# Nanobody design against Mini-ribonuclease 3

The target was Mini-ribonuclease 3 from Cyanobacteriota.

Target sequence: MDPVQIRSLSLEALAYLGDAVWELHVRTRVLLPPRRLQWLHGDTVACVRASAQAKLATCLSPHLTVEEADWLRRGRNAGGTVPRRLDPATYRLATAFEALLGYLFLADRDRLGVILHLCDEFQHHHGPDTPSPEA

Starting nanobody, numbered sequentially along the chain: EVQLVESGGRLVRTGGSLRLSCAASGLTLSTQLMSWFRQAPGKEREVVADILVNTGLSWHADFVKGRFTISRDNAKNTVYLQMNSLKPEDTAVYYCARLGGFLYPTYSHWGQGTQVTVSS

Backbone model:
């Protein structure tokens, strides 16, 4: 799919795809013994709930490219229907998180891998140790 | 076309310091996660530190915390490992690597390695 086609997709269409991407990532964390599984605790089956995704979007925000951050901004500003039991800001940010993942799955799977790695670090580790001096 | 080149490995005495460099070509590091690994003779390769190059967020293995620091210089497209308080058990070939892939995230590119030897 070329870049113009991808950017023409609705936020909701990308979130639809990103929901599956996130679910697949969460499930694969427990199946393989790569270095990352050594960092996960026994309760690491990630909650796919809107509140967890919204927190991840917030933690990701300072580490995104301009283009990636634009997807989060568009999701936060969306006016669609929100389920009654959910806070609208939380739901919109969770949808934006999924749309970002859907976008990266289509546009840049290596960058998707970096973003998912960060998500794992934010959910299941203490924060990063220290920024580089050049940061 | 992506190349990672480590340098700076040498013989140092116990308690000494050393800085390793990993210069990248064919790839701008700013959106990447980069790692240092090491492999001692007869042992499995193990991660030493990770860095998200654009912001400098980093993680260090427990066995090097307080002694080693990963860093970067975006202008030079280079990642570093500052190694202090070196011990004989730090003797290994040190590699830099780039995280790639989605479903099974693996290190898609590796440097050739640089030998660090710590003498008593």
């Amino acid at each position: 799919m070329d870049p113009v086609q991808i950017r023409s997709l609705s936020l909701e269409a990308l979130a639809y795809l990103g929901d599956a991407v996130w679910e697949l990532h969460v499930r694969t964390r427990v199946l393989l013994p790569p270095r990352r599984l050594q960092w996960l605790h026994g309760d690491t089956v990630a909650c796919v709930r809107a509140s967890a995704q919204a927190k991840l979007a917030t933690c990701l925000s300072p580490h995104l490219t301009v283009e990636e951050a634009d997807w989060l901004r568009r999701g936060r500003n969306a006016g669609g229907t929100v389920p009654r039991r959910l806070d609208p800001a939380t739901y919109r940010l969770a949808t934006a998180f999924e749309a970002l993942l859907g976008y990266l799955f289509l546009a840049d799977r290596d960058r998707l891998g970096v973003i998912l790695h960060l998500c794992d670090e934010f959910q299941h580790h203490h924060g990063p140790d220290t920024p580089s001096p050049e940061a | 076309e992506v190349q990672l080149v480590e340098s700076g490995g040498r013989l140092v005495r116990t308690g000494g310091s050393l800085r390793l460099s990993c210069a990248a070509s064919g790839l701008t590091l700013s959106t990447q996660l980069m790692s240092w690994f090491r492999q001692a003779p007869g042992k499995e390769r193990e991660v030493v530190a990770d860095i998200l190059v654009n912001t400098g967020l980093s993680w260090h293995a427990d066995f090097v915390k307080g002694r080693f620091t990963i860093s970067r210089d975006n202008a030079k497209n280079t990642v570093y490992l500052q190694m202090n308080s070196l011990k004989p058990e730090d003797t290994a070939v040190y590699y830099c690597a780039r995280l790639g892939g989605f479903l099974y995230p693996t290190y898609s590119h590796w440097g050739q390695g640089t030998q660090v030897t710590v003498s008593s």

All structures and outcomes described here came from model predictions rather than experiments.

## CDR2 and position 104 of CDR3

Round 1 tested N54H in CDR2. Compared with the reference (the best design so far, here the starting nanobody), the variant showed a loss of predicted affinity. Binder Asn54 had formed a hydrogen bond to the backbone of target His63, whereas the histidine variant could not be placed reliably on the target. The larger ring may have been unable to reproduce the amide's geometry in this version of the loop, although there were no dependable new contacts to check. The edit was dropped.

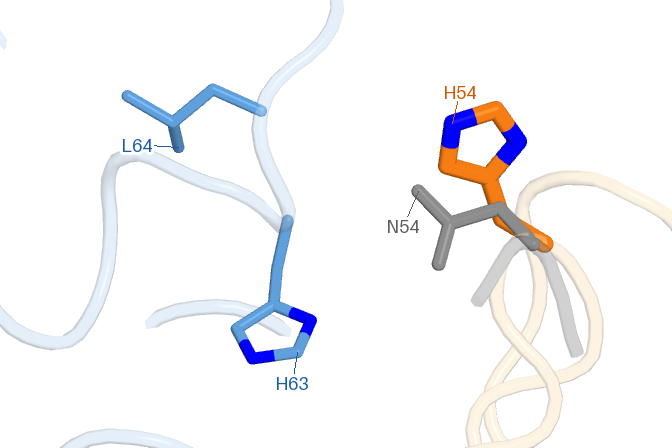
Binder edit N54H beside target His63 and Leu64, with the old side chain in gray, the new one in orange and the target's residues in blue. Only one of the repeated predictions is pictured each time, with dashes for its possible hydrogen bonds; the text counts only contacts that most of the models share.

Round 2 combined L57G and S58A in CDR2 with Y104I in CDR3. This variant was predicted to bind about as well as the reference. Binder Leu57 had rested against target His63 and Pro128, and binder Ser58 had shared a backbone hydrogen bond with target Asp129. Neither replacement kept a steady contact. Binder position 104 moved from target Leu32 to target Thr28.

The pose also shifted, separating binder Trp59 from target Glu121 and breaking the hydrogen bond between binder Thr55 and target His63. The lost contacts may have been worth little, or the new arrangement may have made up for them. None of the edits was kept.

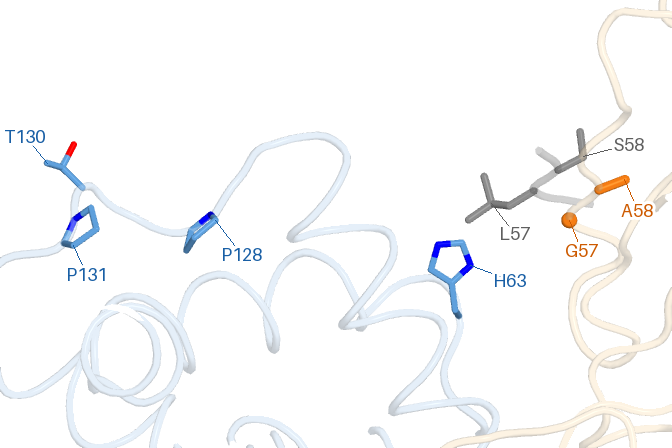
Binder edits L57G and S58A with target His63, Pro128, Thr130 and Pro131.

Round 3 made a single edit, L57I, and the predicted outcome was a decline in binding. Leucine had lain against target His63 and Pro128, but isoleucine gave no trustworthy pose. The two side chains are equal in size, but isoleucine branches closer to the backbone, so its shape may have fitted this part of the loop poorly. The reference kept Leu57.

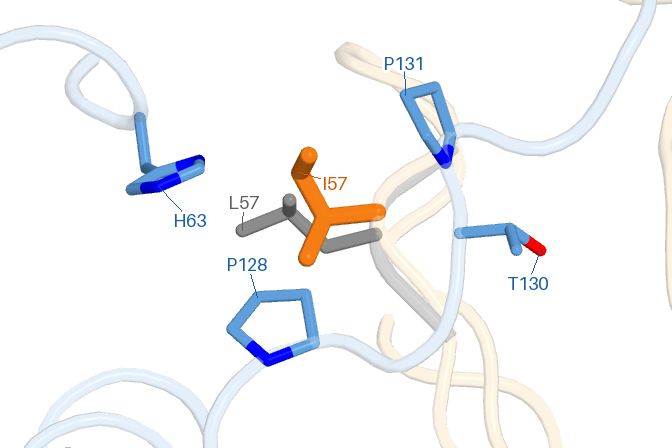
Binder edit L57I with target His63, Pro128, Thr130 and Pro131.

Round 4 tried L57K. Relative to the reference, this binder showed a large loss of predicted affinity. Leucine's contacts with target His63 and Pro128 again gave way to an uncertain placement. A charged amine is costly to shield from water, which could explain why lysine fared worse than isoleucine. Since glycine had been tolerated alongside the other edits of round 2, an ill-suited side chain here may have cost more than having none. The edit was discarded.

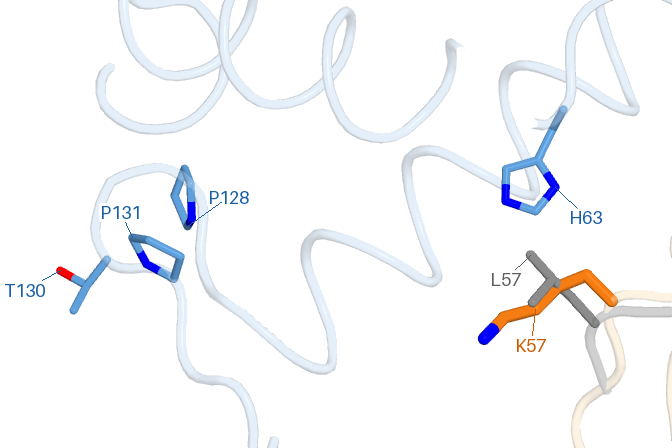
Binder edit L57K with target His63, Pro128, Thr130 and Pro131.

Round 5 produced the Y104W variant, which was expected to bind about the same as the reference. Binder Tyr104 had leaned on target Leu32, while tryptophan found no consistent partner. Together with round 2, this suggested that the Leu32 contact contributed little and that extra aromatic surface went unused here. Tyr104 stayed in the binder.

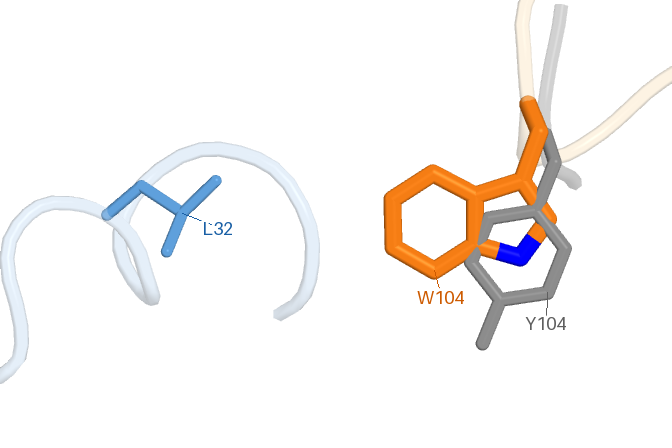
Binder edit Y104W with target Leu32.

## CDR2 and position 102 of CDR3

Round 6 introduced L52Y, N54H and F102W together, and the result was an improvement in predicted binding. Binder Leu52 had touched target His63 and Leu118. Tyrosine kept those contacts, reached target Arg111 and Val114, and formed hydrogen bonds to Arg111 and the His63 backbone. Its ring offers nonpolar surface much as leucine does, while its hydroxyl can also engage polar groups. Binder His54 gave up asparagine's hydrogen bond and only grazed target His63 and Leu64.

In CDR3, binder Phe102 had sat on a hydrophobic patch formed by target Val21, Leu24, Phe105, Leu112 and Leu116. Tryptophan occupied the same area, trading Leu24 and Leu116 for target Arg109. Elsewhere, binder Leu57 gained contact with target Phe122, and binder Tyr104 with target Thr28.

N54H alone had been unfavorable, which made the aromatic edits at positions 52 and 102 plausible contributors, but no single edit could be credited. All three were carried into the new reference.

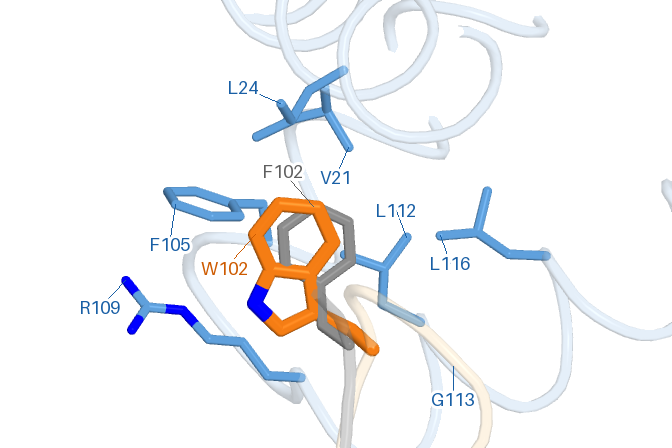
Binder edit F102W among target Val21, Leu24, Phe105, Arg109, Leu112 and Leu116.

## CDR2 opposite target Glu121 and His63

Round 7 reversed a charge with D50K. Against the reference, the variant showed a gain in predicted affinity. Binder Asp50 had only brushed target His117, and in the starting design it had sat near the like charge of target Glu121. Lysine formed a salt bridge with Glu121, hydrogen-bonded to His117 and lay against target Pro131. Presenting a positive charge to the glutamate was the likely source of the gain.

The pose shifted as well. Binder Val47 met target Pro131, and binder Arg98 settled against target Asp110. Binder Leu57 and Trp59 left target Pro128, and binder Ser58 lost its backbone hydrogen bond with target Asp129. D50K became part of the reference.

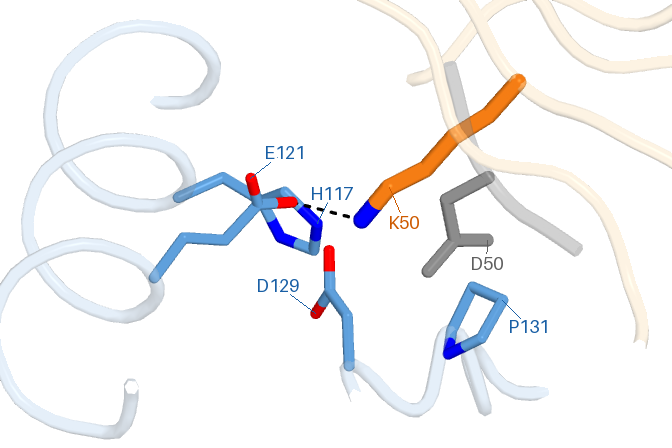
Binder edit D50K with target His117, Glu121, Asp129 and Pro131.

Round 8 repeated L57I on the updated reference, and the variant was predicted to bind less well. Both leucine and isoleucine touched target His63, but with isoleucine the nearby binder Thr55 lost its hydrogen bond to that residue. This fitted the inference from round 3 that branching near the backbone disturbed the loop. It also showed how an edit can keep its own contact while upsetting a neighbor's. Leucine was retained.

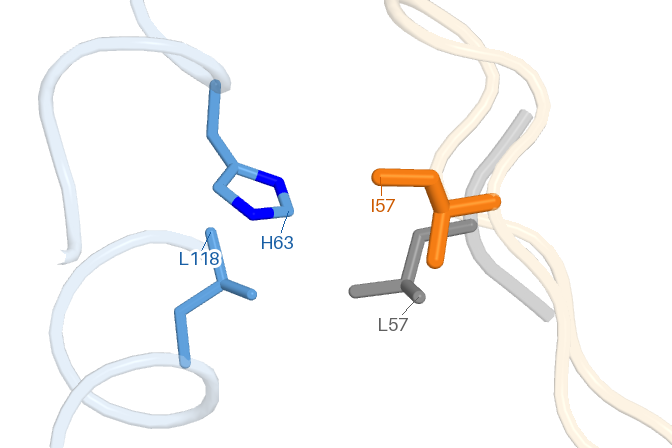
Binder edit L57I with target His63 and Leu118.

Round 9 made the edit T55S, and computed binding improved. Serine hydrogen-bonded to target His63 and rested against it, just as threonine had. The new contact appeared next door, between binder His54 and target Leu64. Removing threonine's methyl group while keeping its hydroxyl may have let the loop settle more closely on the target. The edit was carried forward.

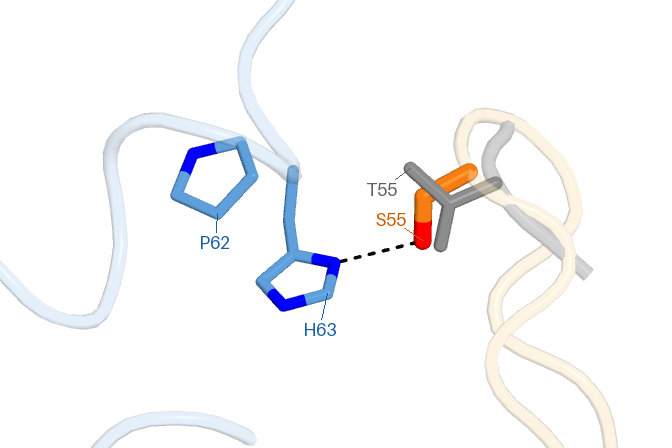
Binder edit T55S with target Pro62 and His63.

## Positions across the three CDRs

Round 10 placed T28N in CDR1. Compared with the reference, this binder showed essentially no change in predicted affinity. Neither threonine nor asparagine at binder position 28 held a lasting contact, so the exchange of small polar residues probably took place outside the interface. Binder Leu103 lost contact with the target's own Thr28 at no evident cost. The edit was not adopted.

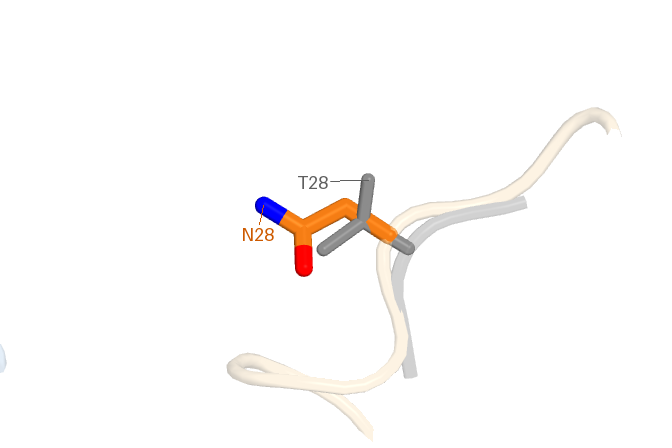
Binder edit T28N, with no target residue close enough to be drawn.

Round 11 combined K50D, Y52L and W102F, restoring the starting residues at those positions. The variant was predicted to bind far more weakly than the reference. In the reference, binder Lys50 formed a salt bridge with target Glu121 and a hydrogen bond to the backbone of target Pro131. Aspartate made no stable contact.

Binder Tyr52 had changed partners since round 6, and by now lay against target Val114, Leu118 and Glu121, with hydrogen bonds to target His117 and Glu121. Leucine kept only Leu118. Binder Trp102 had come to cover the whole hydrophobic patch along with target Arg109, and phenylalanine fell short of target Val21 and Arg109. The pose moved, and binder Thr31 no longer rested on target Arg111.

The loss agreed with round 7 on the value of lysine, but it could not be divided among the edits. The reference was unchanged.

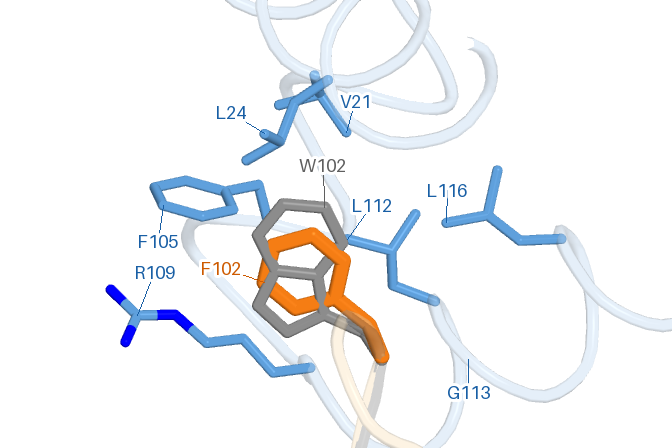
Binder edit W102F among target Val21, Leu24, Phe105, Arg109, Leu112 and Leu116.

Round 12 applied S58A alone, and the predicted outcome was about the same binding. Binder Ser58 had only skimmed Pro133 and Glu134 in the target's tail, and alanine had no regular contact. The serine hydroxyl therefore seemed to add little. The reference kept Ser58.

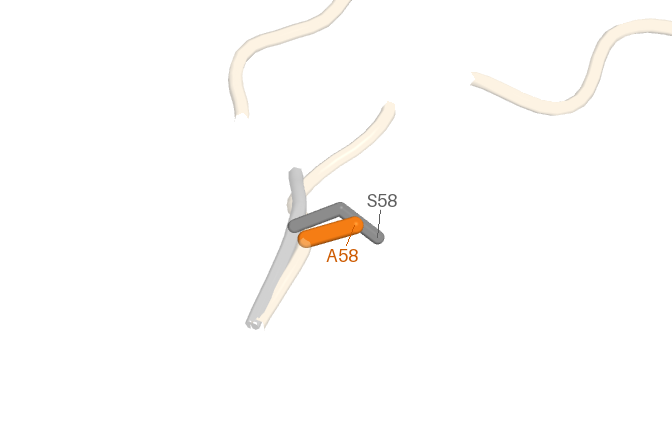
Binder edit S58A, with no target residue near enough to be shown.

## CDR1 and CDR2 along the target helix from Arg111 to Glu121

Round 13 tested T31W in CDR1. Relative to the reference, the variant showed a loss of predicted affinity. Binder Thr31 had touched target Arg111 and hydrogen-bonded to it through its own backbone. Tryptophan preserved those interactions and also reached target Leu64 and Thr65.

However, the pose shifted. Binder Tyr52 left target Glu121 for target His63 and Arg111, and binder His54 lost a hydrogen bond to the backbone of target Leu64. The bulky ring may have competed with CDR2 for the same surface, so that its added contacts came at the expense of a better arrangement. The edit was dropped.

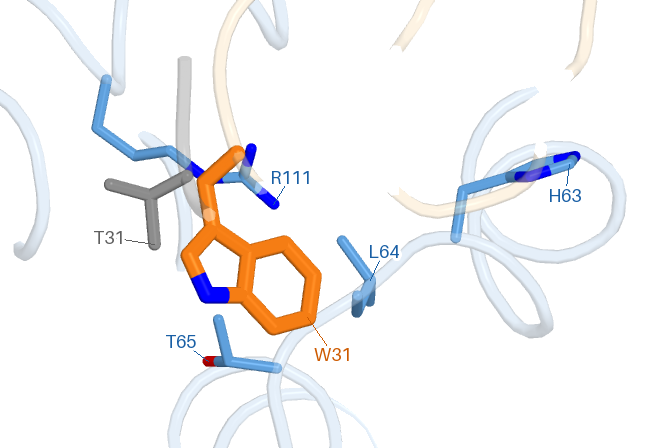
Binder edit T31W with target His63, Leu64, Thr65 and Arg111.

Round 14 produced the L33S variant, which was expected to bind far worse than the reference. Binder Leu33 had fitted against Val114 and His117, about a turn apart on the target helix. With serine, no reliable binding arrangement emerged. A short polar side chain probably could not cover the surface that leucine had buried. The binder kept Leu33.

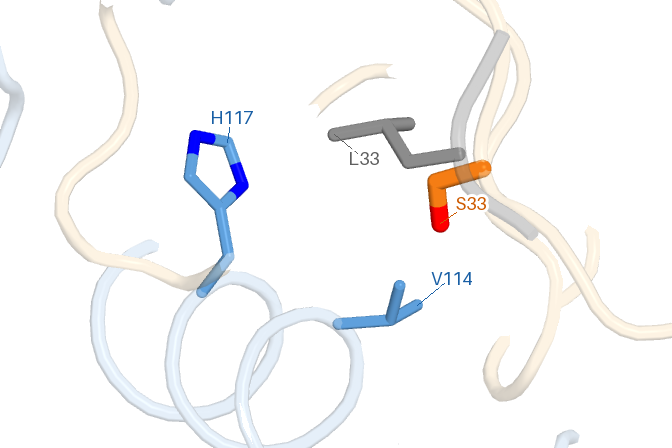
Binder edit L33S, laid onto the earlier design's pose, with target Val114 and His117.

Round 15 made the edit Y52R, and the outcome was a steep decline in predicted binding. Tyrosine had covered target Val114 and Leu118 while hydrogen-bonding to target His117 and Glu121. The arginine variant could not be positioned with any certainty. Although arginine could in principle pair with Glu121, it probably suited the nonpolar part of this site less well than tyrosine or leucine, and it added a positive charge near binder Lys50. The edit was discarded.

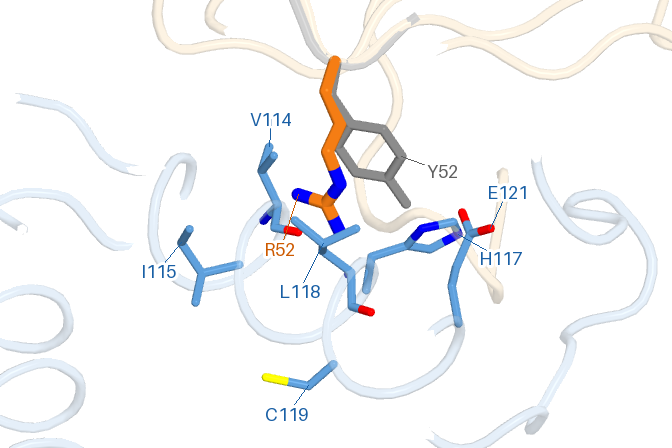
Binder edit Y52R, laid onto the earlier design's pose, with target Val114, His117, Leu118 and Glu121.

## The whole interface

The best design overall was the reference set in round 9, carrying D50K, L52Y, N54H, T55S and F102W. Its predicted binding was far better than that of the starting nanobody, and its interface was modelled with confidence.

Final sequence: EVQLVESGGRLVRTGGSLRLSCAASGLTLSTQLMSWFRQAPGKEREVVAKIYVHSGLSWHADFVKGRFTISRDNAKNTVYLQMNSLKPEDTAVYYCARLGGWLYPTYSHWGQGTQVTVSS

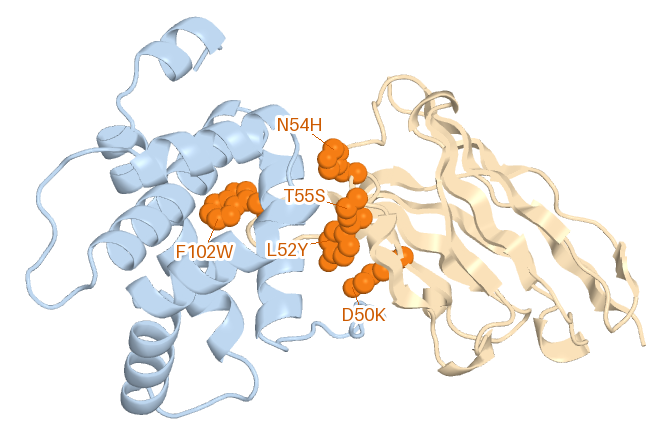
The final complex, with the target in pale blue, the binder in pale orange and the side chains that differ from the start as orange spheres.

The predictions favored a binder that matched both the nonpolar and the charged parts of the target helix. That meant a hydrophobic Leu33 against target Val114 and His117, a positive Lys50 opposite target Glu121, and Tyr52 combining an aromatic face with a hydrogen-bonding tip. Beside target His63, they favored the small hydroxyl side chain of binder Ser55, and leucine over isoleucine or lysine at position 57. Binder His54 met target Leu64 and Thr65, although it was accepted only alongside other edits.

In CDR3, the favored design placed a large aromatic, Trp102, on the hydrophobic patch around target Phe105, though tryptophan's advantage over phenylalanine was never isolated. Binder Arg98 and Gly101 engaged target Asp110, and binder Leu99 and Leu103 added nonpolar contact, but these positions were not varied. The edits tried at binder positions 28, 58 and 104 made little difference.

The predictions argued against an acid at binder position 50, a small polar residue at 33, arginine at 52, isoleucine or lysine at 57, and tryptophan's bulk at 31.